The target was a DUF86 domain-containing protein from Pseudomonadota, possibly a single domain of it: MNKKQLRVPDRIQHMLEAVDNINLDIGNLTEEQFLADGKTQRAVIESIIVIGEAANRIMGLDPTIEQNHQEIWQQLRDAYEMRIVLTHEYFRVDPTIVWTTVKNHIPQLAHLLSRFCSDNYQSGCQ

The starting binder was a 113-residue nanobody (VHH): QVQLQESGGGLVQAGGSLRLSCAASGNTSRISAMGWYRQAPGKEREFVAAIMRFGIAGYADSVKGRFTISRDNAKNTVYLQMNSLKPEDTAVYYCASIALDYWGQGTQVTVSS

Folding the sequences together gives this model.
Amino acid sequence: MNKKQLRVPDRIQHMLEAVDNINLDIGNLTEEQFLADGKTQRAVIESIIVIGEAANRIMGLDPTIEQNHQEIWQQLRDAYEMRIVLTHEYFRVDPTIVWTTVKNHIPQLAHLLSRFCSDNYQSGCQ
Amino acid sequence: QVQLQESGGGLVQAGGSLRLSCAASGNTSRISAMGWYRQAPGKEREFVAAIMRFGIAGYADSVKGRFTISRDNAKNTVYLQMNSLKPEDTAVYYCASIALDYWGQGTQVTVSS
Repeated sequence: MNKKQLRVPDRIQHMLEAVDNINLDIGNLTEEQFLADGKTQRAVIESIIVIGEAANRIMGLDPTIEQNHQEIWQQLRDAYEMRIVLTHEYFRVDPTIVWTTVKNHIPQLAHLLSRFCSDNYQSGCQ
Repeated sequence: QVQLQESGGGLVQAGGSLRLSCAASGNTSRISAMGWYRQAPGKEREFVAAIMRFGIAGYADSVKGRFTISRDNAKNTVYLQMNSLKPEDTAVYYCASIALDYWGQGTQVTVSS
């Protein structure tokens, strides 16, 4: 197994790339337009699942984050559990929940992850 | 570890109401979304409702409009308000993390006709 695939900064970068994809896919859509756009909804859900899976891997790679960076740990846990909600309830997913996640939670996650990576892994964070 | 403790179950007539509580204790940073599942005799355990740490809630179709999930993050407690109860709501109700890595012991709800 390649040790670079287990590095925390690589997983953070994968999460930030998925955030960028969400922003690109949503573009300037209004909530009403998003709720009527099943193709964009599916793309955004996939990106949120990627974020949650990467969050779970980060928690496994460096469990000291729980004690040393409690705010980041909570964000990782939230992202992981959102993935579970979306995959467990996929056929009954309410797109308003997806929209709320994108508008109210993803930007804060991205901001905190970027700062955490820069503060703790400077050479690994672009 | 996390411990989950349900309370508030009991016997109620059809059309009545009950409020279930689930208190979480221990290392609660290990959970975010919490929910309720139920198991009636002879049936598979089924999802009832879940609520994210930030308050976003989802419901099974069979309970939508009748049940309301809420949480008090300061108390690490999740509530299920059950209104317009029907005999088919009779089950053991379990509090659980959405990852299903933590479960309560269950509380019996019995709805008589």

The site comprised helical target surfaces spanning Glu66 to Glu89 and Ile97 to His105, plus the loop between them. The binder's CDR1 lay against the target's charged Glu66, Arg77, Asp78 and Glu81, CDR2 reached its hydrophobic Met82, Val85 and Ile97, and CDR3 sat near its Ile84. Numbering is sequential along each chain and follows no antibody scheme. All structures and binding effects described here were predicted by computation, and none was measured.

The first variant combined p.Ser32Gln and p.Ala99Phe. Binder Ser32 had nestled among target Arg77, Asp78 and Glu81, hydrogen-bonding to both acids, while Ala99 grazed target Ile84. The calculation strongly disfavored the pair. No reliable pose emerged, so crowding by the larger side chains was only a possible cause.

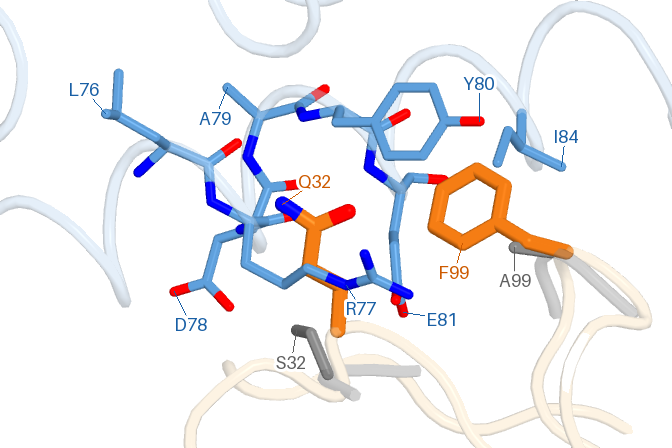
The swaps p.Ser32Gln and p.Ala99Phe overlaid on the parent pose near target Arg77, Asp78 and Glu81, with old side chains gray, new ones orange and target residues blue. Only one of the repeated predictions is pictured each time, with dashes for its possible hydrogen bonds; a bond that most other predictions lack is treated as absent in the text.

The swaps p.Arg30Asn, p.Arg53His, p.Phe54Leu and p.Ala99Tyr came next. Binder Arg30 and Arg53 had formed salt bridges with target Glu66 and Asp78, respectively, and Phe54 had rested on target Asp78 and His105. Computed binding went down. The binder could not be placed with confidence, leaving the cause open.

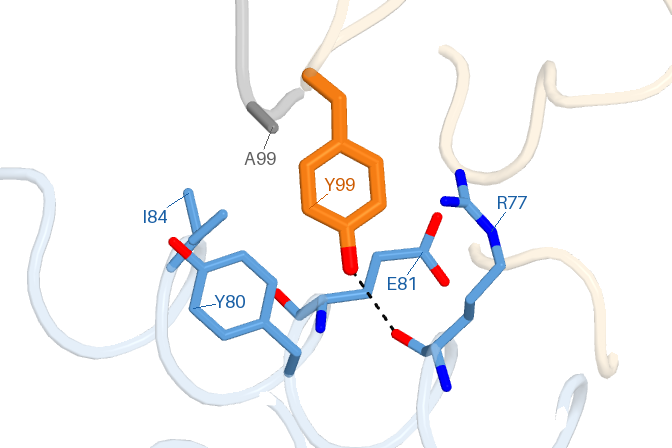
The p.Ala99Tyr swap beside target Arg77, Tyr80, Glu81 and Ile84.

In CDR2, p.Met52Ile and p.Arg53Ser replaced the methionine lying on target Met82 and Val85 and the arginine paired with target Asp78. The modelled interface deteriorated. Binder Ile52 scarcely reached the hydrophobic patch, and Ser53 offered a hydrogen bond in place of the salt bridge, suggesting a cost of shorter side chains.

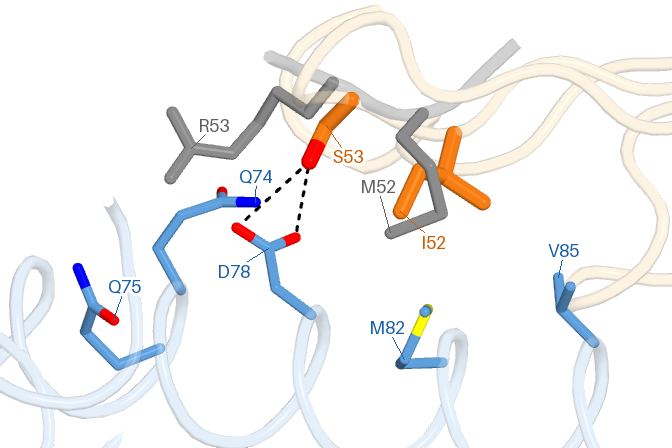
The swaps p.Arg53Ser and p.Met52Ile with target Asp78, Met82 and Val85.

Another variant carried p.Ser32Lys, p.Phe54Leu, p.Ala57Phe and p.Ile98Glu. Binder Ser32 and Phe54 had shared target Asp78, Ala57 had brushed target Ile97, and Ile98 had leaned on target Glu81 and Ile84. Computed binding fell sharply. There was no dependable pose, although crowding at binder position 32 and repulsion between the new glutamate and target Glu81 were plausible.

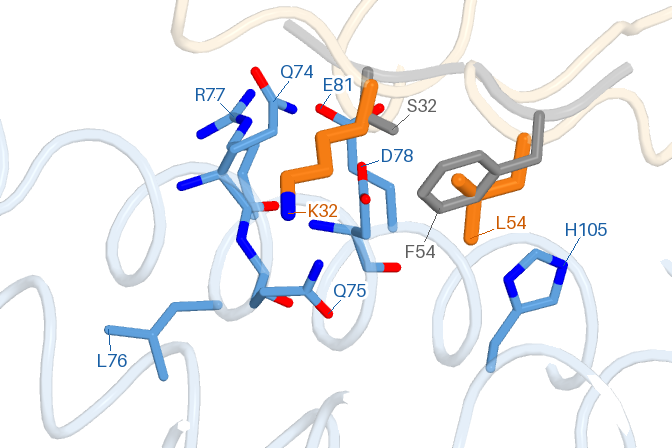
The swaps p.Ser32Lys and p.Phe54Leu overlaid on the parent pose near target Asp78, Glu81 and His105.

The set p.Asn27Ser, p.Ile31Val, p.Arg53Asn and p.Asp101Tyr spanned all three CDRs. Binder Asn27 had hydrogen-bonded to target Glu66, Ile31 had made little contact, and Arg53 and Asp101 had paired with target Asp78 and Arg77. This variant was disfavored by the calculation. Its pose was uncertain, but removing both charged partners may have contributed.

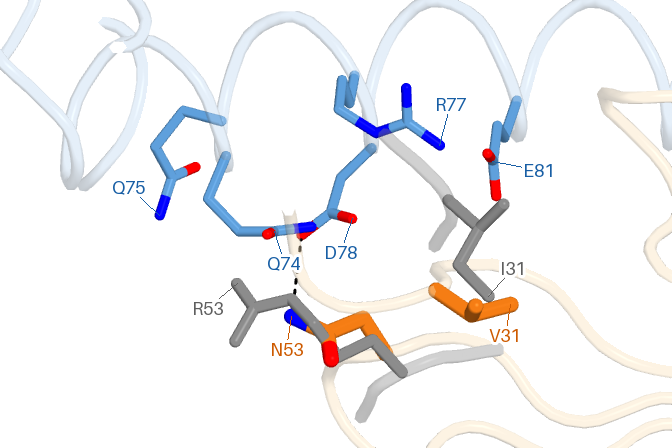
The swaps p.Arg53Asn and p.Ile31Val near target Gln74, Arg77 and Asp78.

In CDR1, p.Ser29Tyr and p.Arg30Ser altered neighbors that had both engaged target Glu66, through a hydrogen bond and a salt bridge respectively. Computed binding went up, and this variant became the parent sequence. Binder Tyr29 settled against target Gln70, while Ser30 hydrogen-bonded to target Glu66 and kept the backbone bond to Arg77. Binder Ile31 gained a backbone hydrogen bond to target Gln74. These additions apparently outweighed the lost salt bridge.

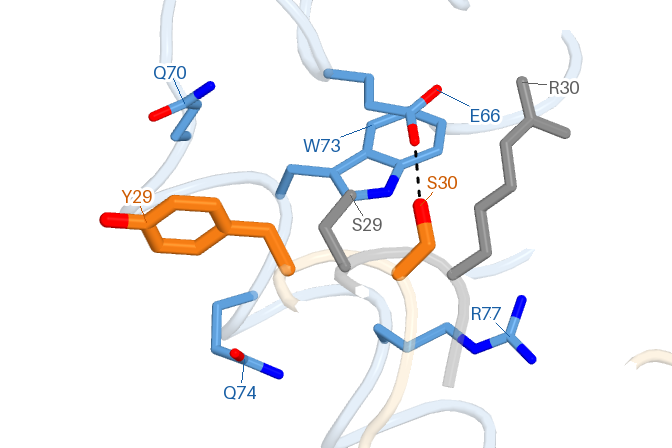
The swaps p.Ser29Tyr and p.Arg30Ser with target Glu66, Gln70 and Arg77.

The new parent sequence received p.Tyr29Phe, p.Ala50Leu, p.Phe54Pro and p.Gly58Tyr. Binder Tyr29 had touched target Gln70, Ala50 and Gly58 had bordered target Phe91, and Phe54 had covered target Asp78 and His105. The calculation disfavored the combination. Binder Phe29 moved to target Glu66 and Tyr58 engaged target Phe91 and Arg92, but Pro54 left target Asp78 and binder Ser32 lost some packing. Gains at the edge probably failed to repay losses at the center.

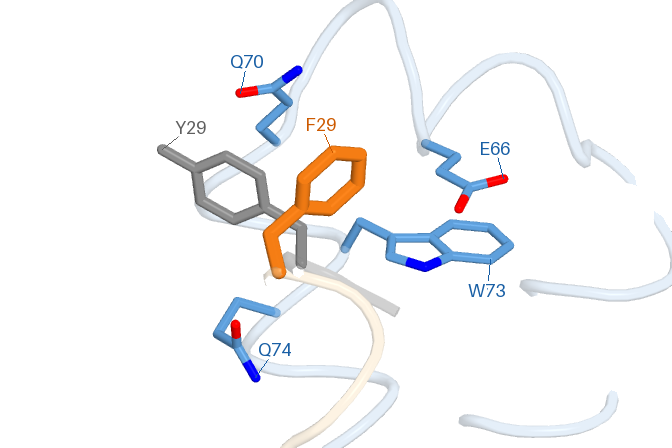
The p.Tyr29Phe swap near target Glu66, Gln70 and Trp73.

The next variant joined p.Asn27Arg, p.Ser30Tyr, p.Met52Phe and p.Arg53His. Binder Asn27 had grazed target Glu66, Ser30 had bonded to target Glu66 and Arg77, Met52 had covered target Met82 and Val85, and Arg53 had paired with target Asp78. The modelled interface improved, and all four swaps entered the parent sequence.

In a shifted pose, binder Tyr30 lay across target Glu66, Trp73, Gln74 and Arg77, and Phe52 extended its hydrophobic contact to target Ile97. Binder Lys64 gained a salt bridge to target Asp94, whereas His53 kept only the packing on target Gln74, Arg27 stayed peripheral and Tyr29 left target Gln70. Broader aromatic packing was the likely benefit, although no swap was tested alone.

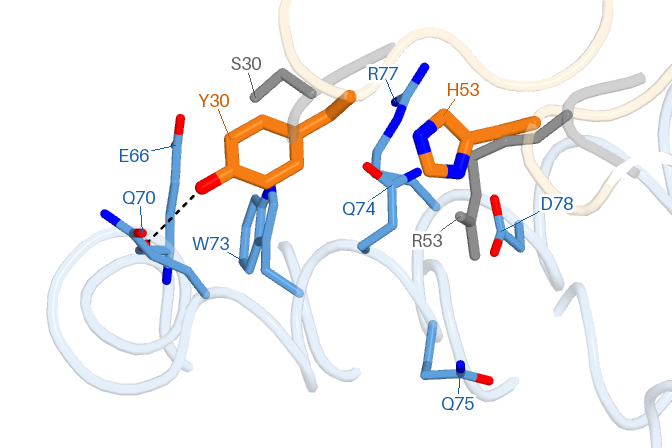
The swaps p.Ser30Tyr and p.Arg53His with target Glu66, Trp73, Gln74 and Arg77.

The swaps p.Tyr30Met, p.His53Gln, p.Ile56Asn and p.Tyr59Phe followed. Binder Tyr30 and His53 had shared target Gln74, Ile56 had rested on target Thr100 and Thr101, and Tyr59 had bonded backbone to backbone with target Asp94. Computed binding dropped steeply. The pose moved, binder Met30 retained only a backbone hydrogen bond, and the other new residues made little or no contact, pointing to a widespread loss of fit.

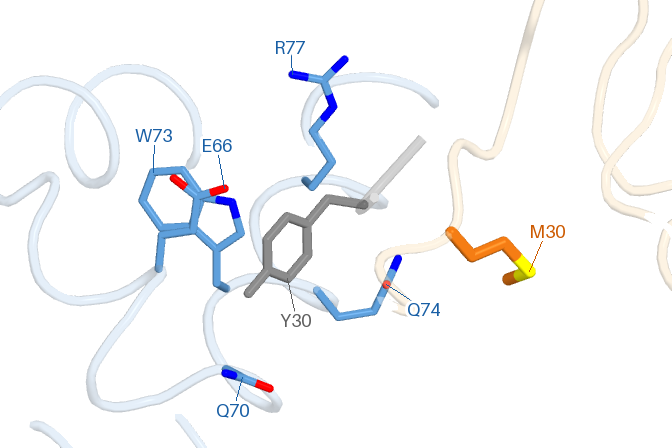
The p.Tyr30Met swap beside target Trp73, Gln74 and Arg77.

With p.Ser32Asn and p.Phe54Thr, a variant changed two binder residues that had pressed against target Asp78. The modelled interface deteriorated markedly. In an altered pose, binder Asn32 still hydrogen-bonded to target Asp78 but lost Glu81, while Thr54 traded target Asp78, Met82 and His105 for Ile97. This region seemed to suit a small polar residue alongside a large hydrophobic ring.

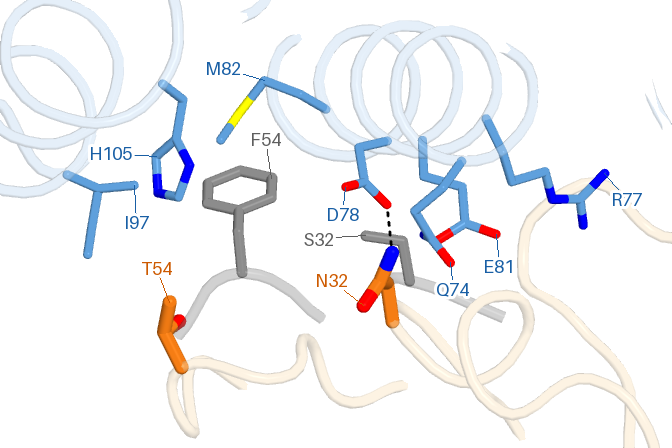
The swaps p.Ser32Asn and p.Phe54Thr among target Asp78, Glu81, Ile97 and His105.

A further variant comprised p.Tyr30Asn, p.Ala33Asp, p.Ile56Thr and p.Tyr59Met. Binder Tyr30 and Ile56 had packed around target Trp73 and Thr100, respectively, while the backbones of binder Ala33 and Tyr59 had bonded to target Glu81 and Asp94. Computed binding declined. Binder Thr56 added a hydrogen bond to target Thr100, but Asn30 lacked the ring's packing, Met59 disengaged and Asp33 sat near target Glu81, probably repelling it.

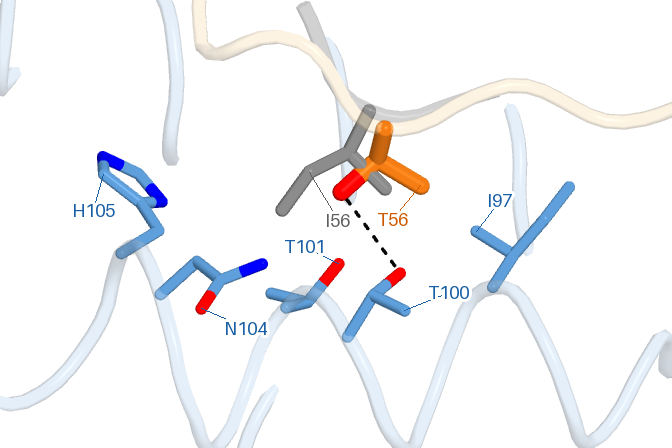
The p.Ile56Thr swap with target Ile97, Thr100 and Thr101.

Within CDR1, p.Arg27Val, p.Tyr29Gln, p.Tyr30His and p.Ser32Asp changed two largely free residues, the tyrosine on target Trp73 and the serine bonded to target Asp78 and Glu81. The variant was disfavored by the calculation. Binder His30 packed only against target Arg77. Binder Asp32 formed a salt bridge with that arginine but also approached target Glu81, whose like charge may have offset the gain.

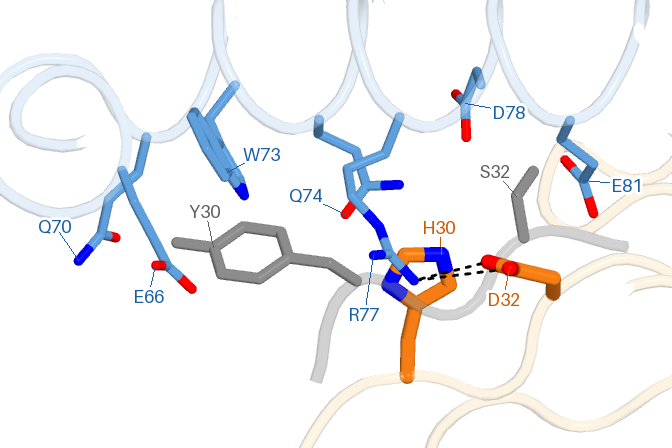
The swaps p.Tyr30His and p.Ser32Asp near target Arg77, Asp78 and Glu81.

Next came p.Tyr30Arg, p.Tyr59Asn, p.Ala99Ser and p.Leu100Phe. Binder Tyr30 had spanned target Glu66 to Arg77, Tyr59 had held target Asp94, Ala99 had met target Glu81 and Ile84, and Leu100 had skimmed target Arg77. Computed binding went far down. Binder Arg30 regained its salt bridge to target Glu66 and Ser99 bonded to target Arg77, but binder positions 59 and 64 lost their bonds to target Asp94. The new polar contacts apparently could not replace those bonds and the lost packing.

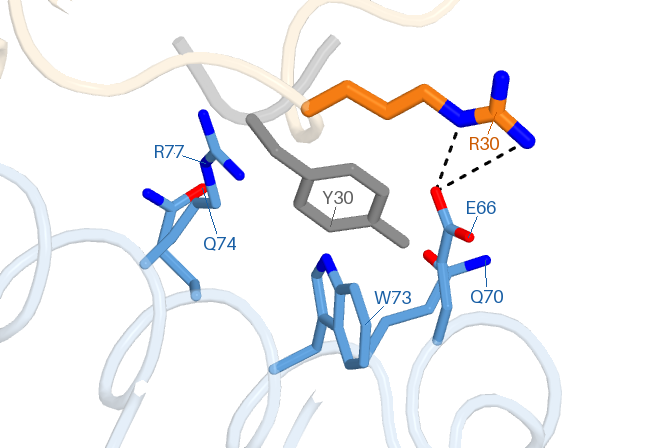
The p.Tyr30Arg swap beside target Glu66, Trp73 and Arg77.

The pair p.Ile56Leu and p.Tyr59Asn altered CDR2 where it had met target Thr100, Thr101 and Asp94. The modelled interface deteriorated. Binder Leu56 lay on target Ile97 and Thr100, Asn59 had no stable partner, Phe52 left target Ile97, and Lys64 lost its salt bridge. Although binder Tyr59 had bonded through its backbone, its side chain may have helped position this segment.

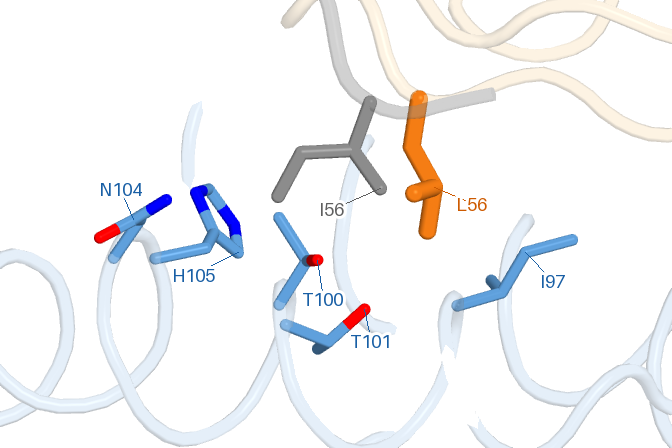
The p.Ile56Leu swap near target Ile97, Thr100 and Thr101.

Positive charges were introduced by p.Tyr30Lys and p.Ala57Arg, replacing the ring on target Trp73 and an alanine just within reach of target Ile97. Computed binding went down. The binder shifted, its Lys30 kept only the backbone bond to target Gln74, and its Arg57 found no acidic partner. Binder Tyr29 moved onto target Glu66 and Trp73, seemingly too little to offset packing lost at binder positions 30, 32 and 52.

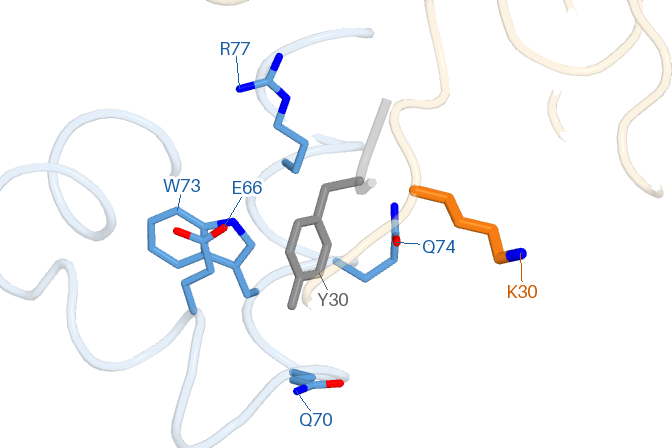
The p.Tyr30Lys swap with target Glu66, Trp73 and Gln74.

Another variant combined p.Ile31Leu, p.Ala33Val, p.Phe52Ala and p.Phe54Tyr. Binder Ile31 and Ala33 had adjoined target Glu81, and the phenylalanines had together covered target Asp78, Met82, Val85, Ile97 and His105. The calculation heavily disfavored it. No trustworthy pose was available to explain this, though uncovering the hydrophobic patch was a reasonable suspect.

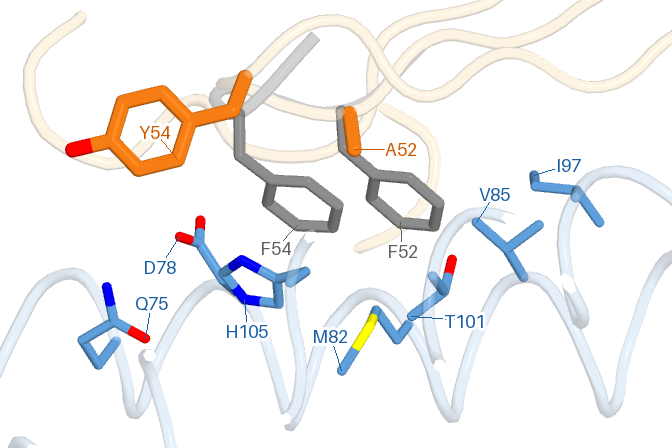
The swaps p.Phe54Tyr and p.Phe52Ala overlaid on the parent pose near target Met82, Val85, Ile97 and His105.

The best design, strongly favored over the start by the calculation and with a confidently predicted interface, carried the net swaps p.Asn27Arg, p.Ser29Tyr, p.Arg30Tyr, p.Met52Phe and p.Arg53His: QVQLQESGGGLVQAGGSLRLSCAASGRTYYISAMGWYRQAPGKEREFVAAIFHFGIAGYADSVKGRFTISRDNAKNTVYLQMNSLKPEDTAVYYCASIALDYWGQGTQVTVSS

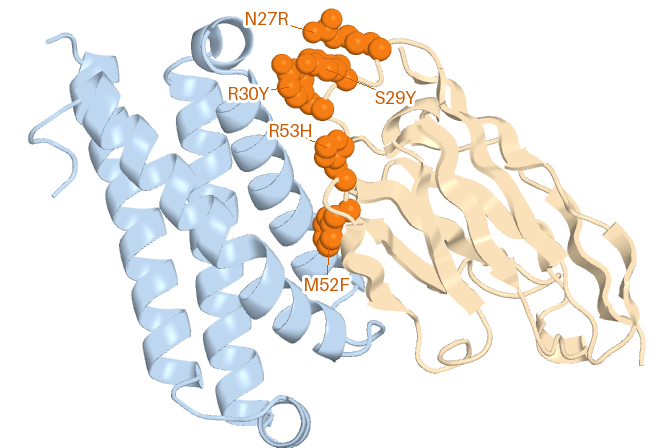
The whole final complex, with the target pale blue, the binder pale orange and side chains differing from the start as orange spheres.

Overall, the predictions favored aromatic packing around a compact polar center, though every preference was inferred from grouped swaps. They favored tyrosine at binder position 30 along the target's Trp73 helix, and phenylalanines at 52 and 54 over target Met82, Val85, Ile97 and His105. Between these, small binder residues, Ser32 and Ala33, supplied hydrogen bonds to the target's Asp78 and Glu81 patch. Aliphatic binder residues Ile56, Ile98 and Ala99 added packing, Tyr59 and Lys64 held target Asp94, and framework Tyr37 and Phe47 met target Glu89.

The predictions disfavored variants that enlarged binder position 32, placed an acid near target Glu81, put a small side chain at binder position 52, or replaced binder Tyr30, Phe54, Ile56 or Tyr59. Salt bridges to target Glu66 and Asp78 appeared dispensable when broader packing took their place.